# Tuning a minibinder against a GH26 domain-containing protein

The surface this binder covers is a patchwork of strands, loops and short helical stretches, where aromatic and aliphatic side chains sit among charged ones. It belongs to a bacterial GH26 domain-containing protein, and the binder is a helical miniprotein of 93 residues.

Target sequence: MLWDIDRNQEIGTIPHPDGWKALSERLDPAEFQAIIDELNSKIDGSKIQTSSWMPGADWTGTAYQAIYEKAARFDTQLAAKLFGLMVWYTFMQRDEYWAFGRFEKDGVPIEGLTYFRVDP

Starting binder: GGLSPEEGEKELERYIVENLLDKAEKIAKEILLDKNKKNPEGVFSRLIKEYFPKKLSKRNARNVYRFIALYVRMKDPELGERIRRYVDRLLSQ

This is the structural model for those sequences.
């Protein structure tokens, strides 16, 4: 579950409805599920994850390749945004409580949102 | 095997964020265990100075302070709401 710290409530919505529509309509159900499974394998057992830490630089041979080729139609910037939406959705569907924010290292923002456990 | 320079940079990012949030969790737990709940705002500020003697960046402070408020709220809603209001005032300055 994603928690909105500022509003003190659970998040039940996905931002960027056009991007979410592209993911849900352009990916086969098996491709969609493979992405979720790979993301969950990286989240399992962790207390902190940042979306930029999860994929490698090269998506070839990963489940994430379908995001680039099919959902984003080879648009690299759109692919990064759609990957972020898949991560957001994945955390929404987990049983644990996760909050999110953007952190810095040496005055430079860390790429992507950081998700962190908030349940006791 | 070994970490590429890019992988090494991301491990440093992880270490930094984990350190911030581990300290934030310790602060939240100390606020919850404080026997005198008369001035939780003062306890918060004292603990921030203790655990973060160097000033946090505005972005990192926002995340650390908001984490503490939420953690406290999930265990003690009234105390957590006081901390959240105090955090909102601090971050608005």
């Amino acid at each position: 579950m994603l928690w909105d710290i500022d509003r003190n409530q659970e998040i039940g919505t996905i931002p960027h409805p056009d991007g979410w529509k592209a993911l849900s309509e352009r990916l086969d159900p098996a491709e969609f599920q493979a992405i979720i499974d790979e993301l969950n394998s990286k989240i399992d057992g962790s207390k902190i994850q940042t979306s930029s830490w999860m994929p490698g630089a090269d998506w070839t041979g990963t489940a994430y390749q379908a995001i680039y080729e099919k959902a984003a139609r080879f648009d690299t910037q759109l692919a990064a945004k759609l990957f972020g939406l898949m991560v957001w959705y994945t955390f929404m569907q987990r049983d644990e409580y996760w909050a999110f924010g953007r952190f810095e290292k040496d005055g430079v923002p860390i790429e992507g949102l950081t998700y962190f456990r908030v349940d006791p | 095997g070994g970490l590429s320079p890019e992988e090494g940079e991301k491990e440093l990012e992880r270490y930094i964020v984990e350190n911030l949030l581990d300290k934030a969790e310790k602060i939240a737990k100390e606020i919850l265990l404080d026997k005198n709940k008369k001035n939780p705002e003062g306890v918060f500020s004292r603990l921030i100075k203790e655990y973060f003697p160097k000033k946090l960046s505005k972005r990192n402070a926002r995340n650390v302070y908001r984490f503490i408020a939420l953690y406290v709220r999930m265990k003690d809603p009234e105390l957590g709401e006081r901390i959240r209001r105090y955090v909102d005032r601090l971050l608005s300055q």

Every structure and change in affinity here is computed, and none is measured. Substitutions are always in the binder, and each mutant is compared with the parent, the best design so far.

## Glu13Gln + Leu21Gln + Phe67Glu

What do these polar replacements do?

Prediction: affinity decreases. Binder position 13 loses its hydrogen bond to target Trp53, while positions 21 and 67 keep target Phe116 but lose their other hydrophobic partners. Polar groups may suit this greasy patch poorly, though the substitutions are not separated.

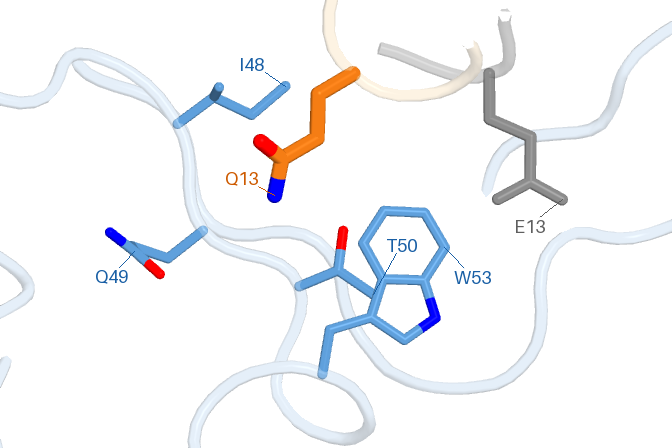
Glu13Gln near target Ile48, Thr50 and Trp53, with the old side chain in gray, the new in orange and target residues in blue. These views use one predicted model apiece and draw its polar contacts as dashes; the text goes by what most predictions agree on, which may be fewer bonds.

## Phe67His

How does a different ring fare in helix 3?

Prediction: affinity stays about level. Histidine lies against target Phe116 and Val118 just as phenylalanine does, so a smaller, more polar ring seems adequate. The parent stays.

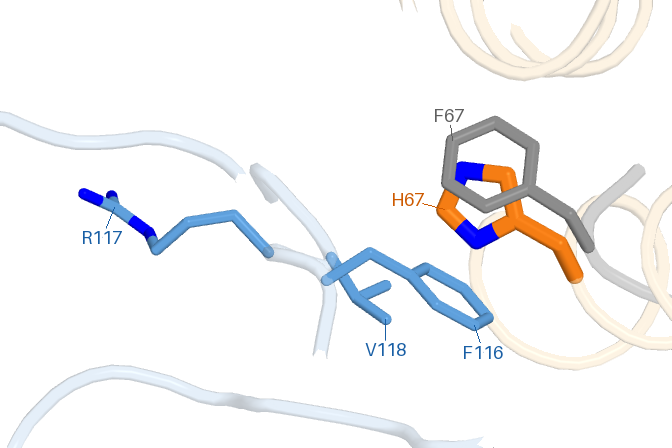
Phe67His beside target Phe116 and Val118.

## Asn63Thr

What happens when threonine replaces an amide?

Prediction: affinity increases, making this the new parent. Threonine preserves the hydrogen bond to the backbone of target Arg102 and the packing against Gly101 and Phe103, and also reaches Phe116. Its methyl group plausibly suits these aromatic surroundings.

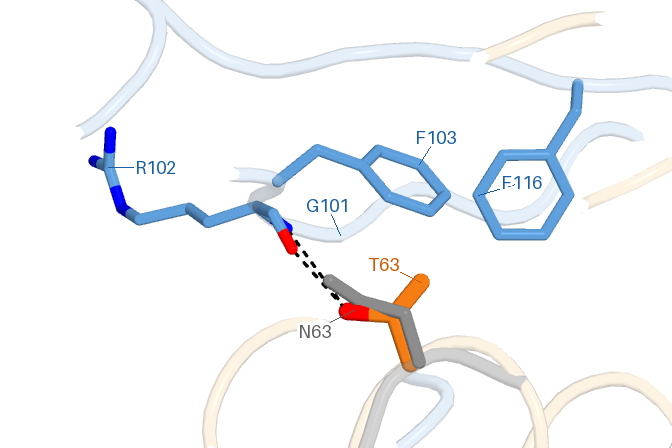
Asn63Thr with target Gly101, Arg102, Phe103 and Phe116.

## Asn60Gly

Does this side chain matter?

Prediction: affinity decreases sharply. Binder Asn60 hydrogen-bonds to the backbone of target Glu104, which glycine only grazes, and neighboring binder residues 57 and 59 lose contacts too. The asparagine probably anchors this region, and glycine may also loosen helix 3.

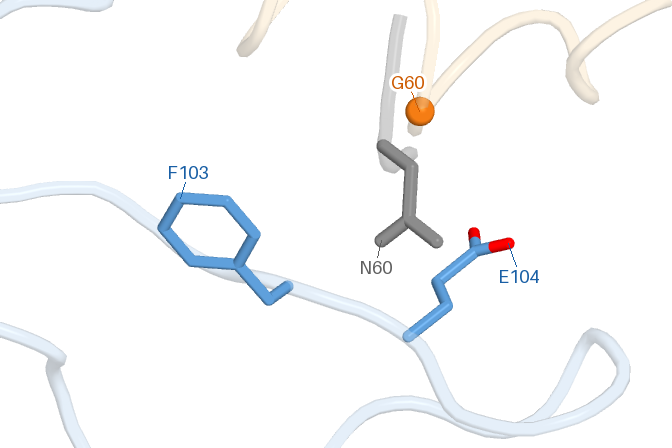
Asn60Gly beside target Phe103 and Glu104.

## Glu9Lys

What does a charge reversal in helix 1 do?

Prediction: there is little change in affinity. The salt bridge to target Lys105 disappears and the new lysine finds no steady partner, suggesting that this ion pair contributes little. The parent is retained.

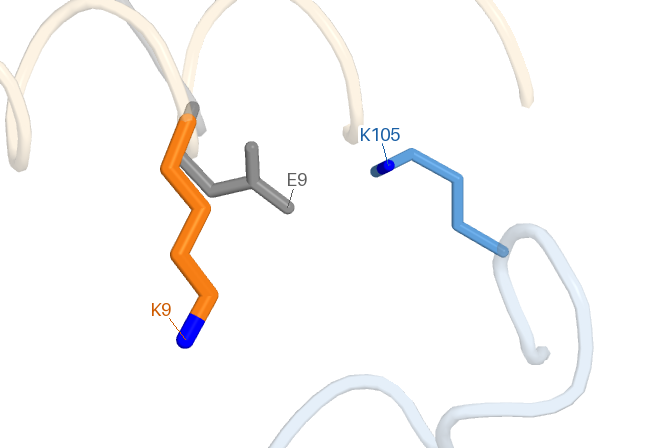
Glu9Lys near target Lys105.

## Glu13Gln + Glu25Lys + Phe67Ala + Met74Leu

How do changes spread over helices 1 and 3 combine?

Prediction: affinity increases, and all four carry forward. The binder shifts, bringing its Leu12 against target Trp53 and Ile110. Binder Gln13 packs against target Ile48 and Trp53 without the old hydrogen bond, and Lys25 only skims the target.

Binder Ala67 keeps target Phe116, while Leu74 holds target Tyr97 and Val118 but leaves Asp119. Smaller hydrophobic side chains may let the helices settle differently, but no substitution can be credited alone.

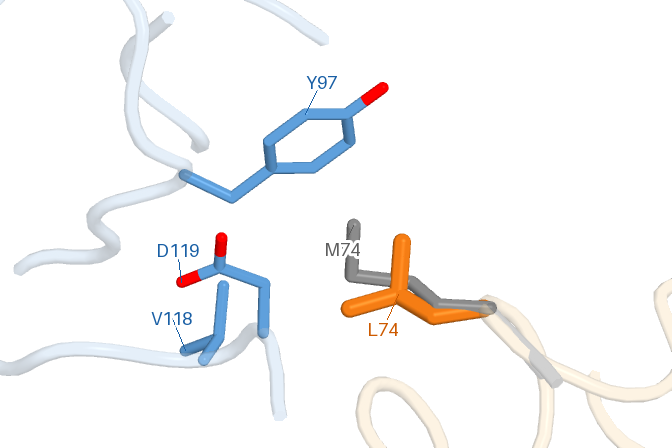
Met74Leu with target Tyr97, Val118 and Asp119.

## Glu11Lys + Gln13Met + Ser57Leu + Arg66Ser

What follows from editing both helices and a loop?

Prediction: a large decrease in affinity. Leucine cannot make the hydrogen bond that binder Ser57 offers target Glu104, and it loses steady contact. Binder Met13 gains target Lys105 and Ile110, but the pose shifts and binder Leu12 leaves target Trp53. Any of these effects could contribute.

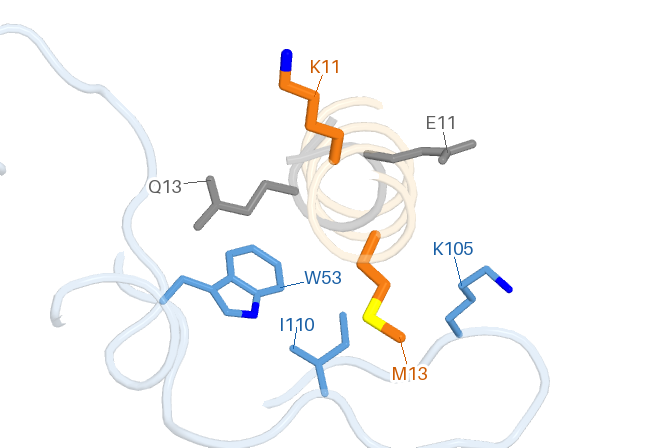
Gln13Met and Glu11Lys, shown with target Trp53, Lys105 and Ile110.

## Tyr15Gln + Ser57Tyr + Arg66His

What comes of redistributing aromatic rings?

Prediction: affinity is roughly unchanged, so the parent stays. In a shifted pose, binder Tyr57 trades the hydrogen bond to target Glu104 for broader packing along that loop. Binder His66 hydrogen-bonds to target Asp6, while Gln15 loses target Lys105. Gains and losses may cancel.

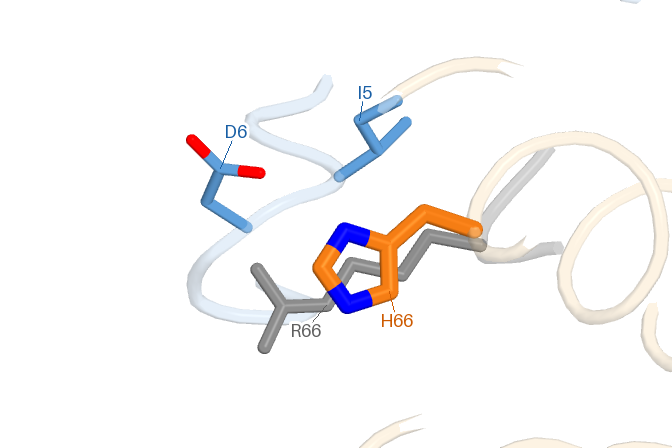
Arg66His beside target Ile5 and Asp6.

## Glu9Tyr + Glu11Asp + Leu12Tyr + Leu21Ile

How does helix 1 respond to this remodeling?

Prediction: affinity decreases steeply. Neither new tyrosine keeps its predecessor's contact with target Trp53, and position 12 also loses target Ile110, although binder Ile21 adds target Ile48. The bulky pair may fit poorly together, but the cause is not isolated.

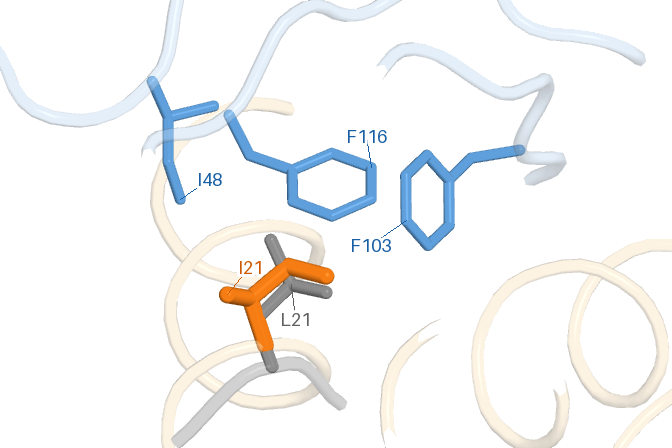
Leu21Ile with target Ile48, Phe103 and Phe116.

## Glu9Asp + Leu21Asp + Leu70Ala + Arg73Tyr

What about three shorter side chains and a new ring?

Prediction: this mutant's affinity decreases. Binder Asp21 loses target Phe103 and scarcely reaches Phe116, and binder Ala70 exchanges target Trp3 and Val118 for Ile5. Lost hydrophobic packing is a likely cost, even though binder Tyr73 adds target Asn8.

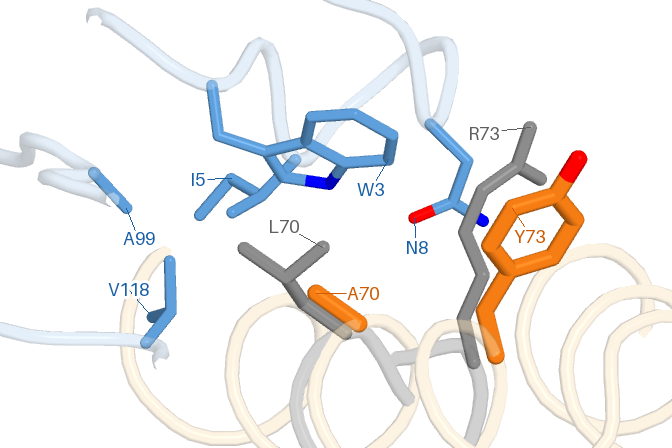
Leu70Ala and Arg73Tyr near target Trp3, Ile5, Asn8 and Val118.

## Glu9Asp + Thr63Asn + Leu70Phe + Leu74Phe

How does a more aromatic helix 3 perform?

Prediction: affinity decreases substantially. Binder Phe70 keeps its partners, but Phe74 leaves target Tyr97 and Val118 for Pro120, hinting at crowding. Position 63 keeps its contacts, though asparagine was the less favored residue earlier. New hydrogen bonds from binder Asp9 to target Thr50 and Ser52 do not compensate.

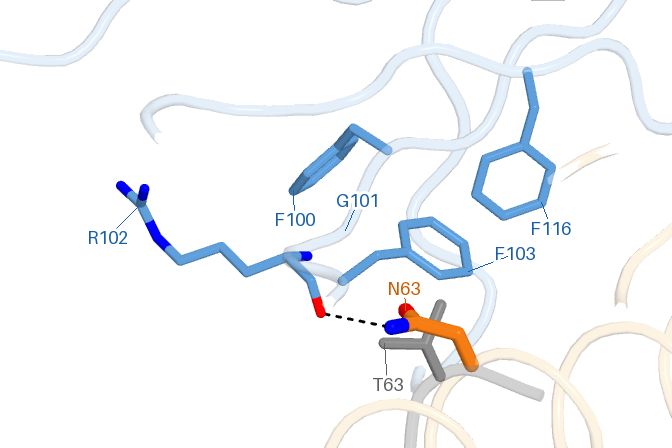
Thr63Asn near target Gly101, Arg102, Phe103 and Phe116.

## Gln13Asn + Lys75Pro + Arg84Ala

What does trimming these long polar residues do?

Prediction: affinity holds about steady, and the parent remains. Binder Asn13 swaps packing against target Trp53 for a hydrogen bond to Thr50. Binder positions 75 and 84 release target Pro120 and Asn8, suggesting that those contacts are dispensable in this combination.

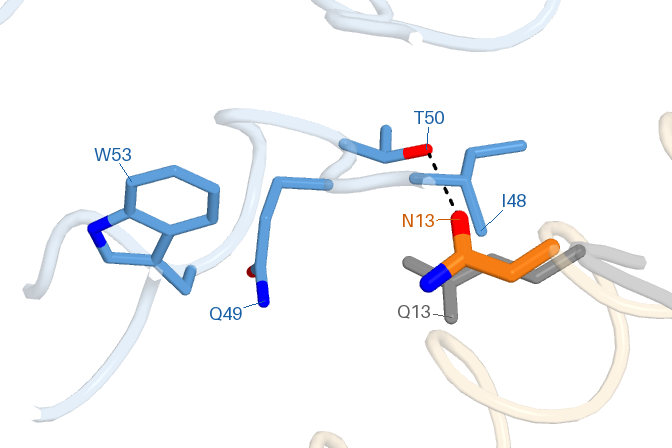
Gln13Asn with target Ile48, Thr50 and Trp53.

## Leu12Ser

What happens with a small hydroxyl side chain here?

Prediction: no appreciable change in affinity. Serine gives up packing against target Trp53, Lys105 and Ile110 but hydrogen-bonds to Lys105, which also regains its salt bridge with binder Glu9. The exchange appears even, and the parent stays.

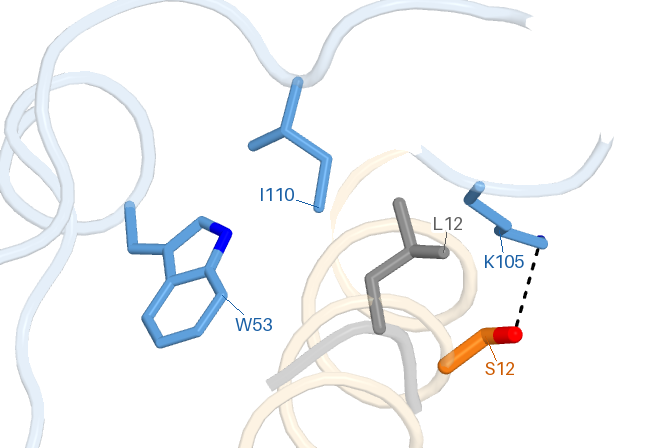
Leu12Ser beside target Trp53, Lys105 and Ile110.

## Glu9Val

How does a branched hydrophobic residue compare with the acid?

Prediction: affinity decreases. Valine touches target Trp53 just as glutamate does, so the contacts do not explain the loss. Charge alone is a doubtful reason, since lysine was tolerated in an earlier parent.

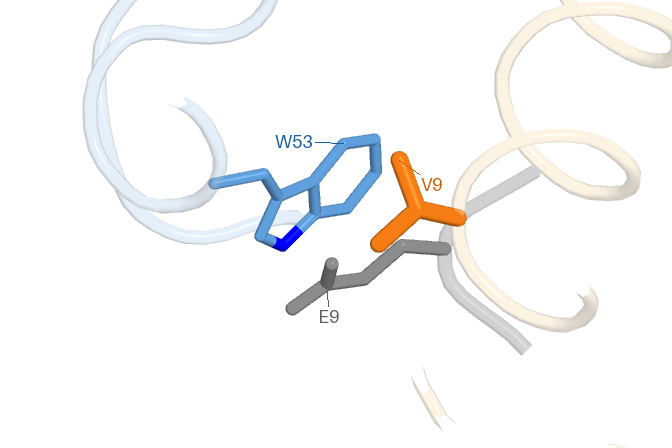
Glu9Val beside target Trp53.

## Leu12Ser + Val17Ile + Arg66Gly

What does Leu12Ser do in company?

Prediction: affinity increases, and this mutant becomes the parent. Binder Val17 touches only target Ile48, whereas isoleucine also reaches Trp53, Phe103, Ile110 and Thr114. Binder Ser12 again hydrogen-bonds to target Lys105, and Gly66 nearly lets go of target Ile5.

Since Leu12Ser alone is neutral, fuller hydrophobic packing at position 17 is an attractive explanation, but it is not separated from Arg66Gly.

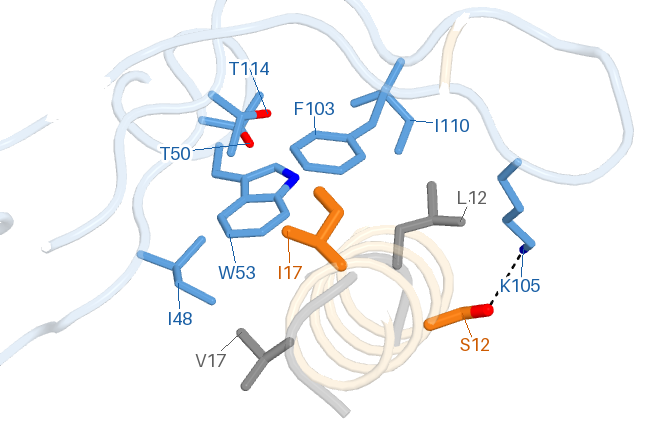
Val17Ile and Leu12Ser among target Ile48, Trp53, Phe103, Lys105 and Ile110.

## Ser12Trp

What does the largest side chain do here?

Prediction: affinity hardly moves. Tryptophan packs against target Trp53, Glu104 and Lys105, but the serine's hydrogen bond and binder Glu9's salt bridge vanish. This looks like another even trade, and serine stays.

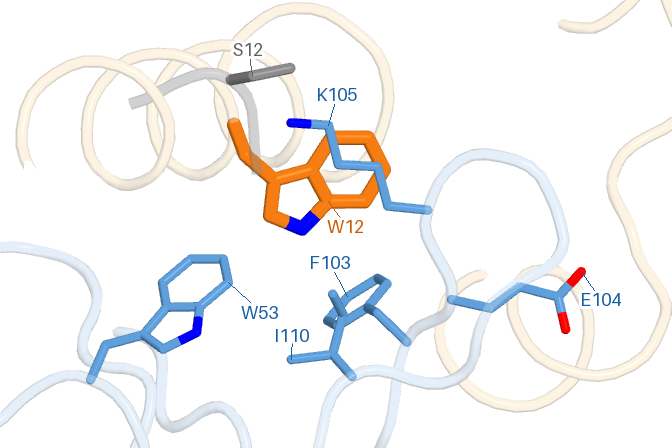
Ser12Trp with target Trp53, Glu104 and Lys105.

## Glu6Leu + Gly66Ala + Arg84Phe

How do these more hydrophobic residues fare?

Prediction: a decrease in affinity. In this parent, binder Arg84 hydrogen-bonds to the backbone of target Ile5 and Asp6, which phenylalanine cannot do, and binder Arg59 also loses its salt bridge to target Asp6. Binder Ala66 touches target Ile5, while Leu6 finds no steady partner. The polar losses may be responsible.

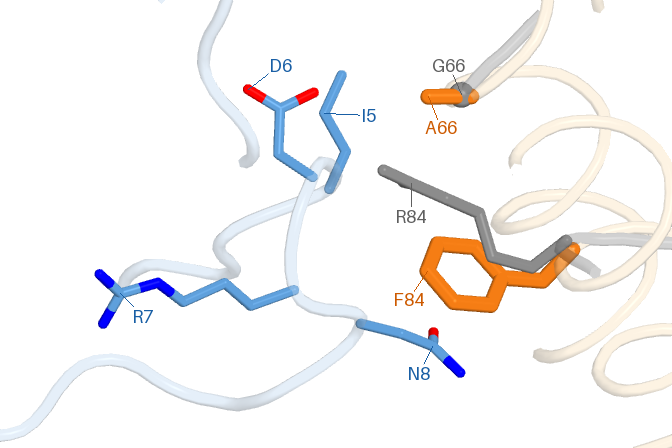
Arg84Phe and Gly66Ala near target Ile5, Asp6 and Asn8.

## Ser12Leu + Lys25Arg + Leu33Ala + Glu81Arg

What happens when leucine returns alongside other changes?

Prediction: affinity decreases. Binder Leu12 recovers its old packing as binder Glu9 loses its salt bridge, and Arg25 hydrogen-bonds to the backbone of target Arg117. Binder Ala33 and Arg81 have no steady target contact. The interface offers no clear explanation, so effects within the binder are possible.

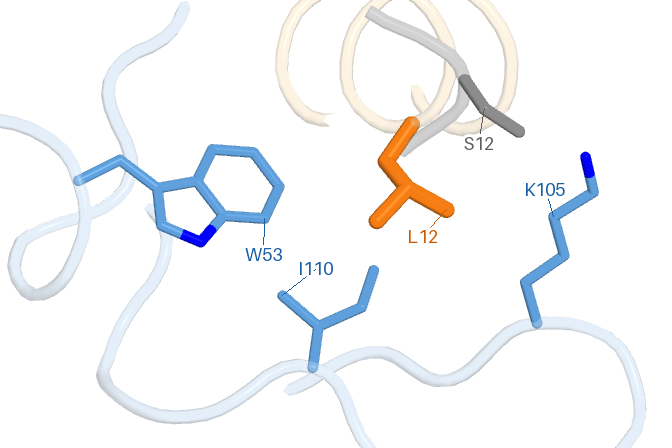
Ser12Leu with target Trp53, Lys105 and Ile110.

## What the predictions favor for this target

The best design carries Leu12Ser + Glu13Gln + Val17Ile + Glu25Lys + Asn63Thr + Arg66Gly + Phe67Ala + Met74Leu. Its predicted affinity is far higher than the starting binder's, and its interface is modelled with confidence.

Final binder: GGLSPEEGEKESQRYIIENLLDKAKKIAKEILLDKNKKNPEGVFSRLIKEYFPKKLSKRNARTVYGAIALYVRLKDPELGERIRRYVDRLLSQ

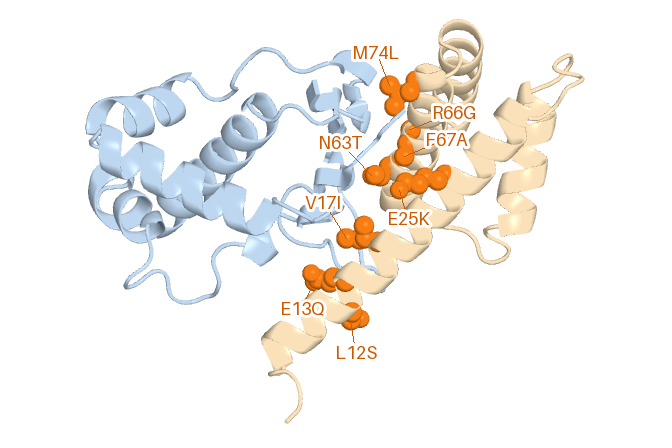
The final complex, with the target in pale blue, the binder in pale orange and side chains that differ from the start as orange spheres.

The predictions favor aliphatic side chains over the target's hydrophobic patches. Binder Ile17 and Leu21 cover the region around target Ile48 and Phe103, while binder Leu70 and Leu74 cover target Trp3, Tyr97 and Val118. Alanine suffices at binder position 67.

Along the target's Arg102 to Glu104 loop, they favor compact hydrogen-bonding residues. Binder Asn60 and Thr63 have the clearest support, each from a single substitution, with Ser57 assisting. Binder position 12 accepts serine, leucine or tryptophan, and Arg84 may be worth keeping for its backbone hydrogen bonds.

The predictions argue against glycine at binder position 60 and valine at 9. More tentatively, because the evidence comes from combined substitutions, they disfavor polar residues at 21, alanine at 70 and paired aromatic rings at 9 and 12 or at 70 and 74.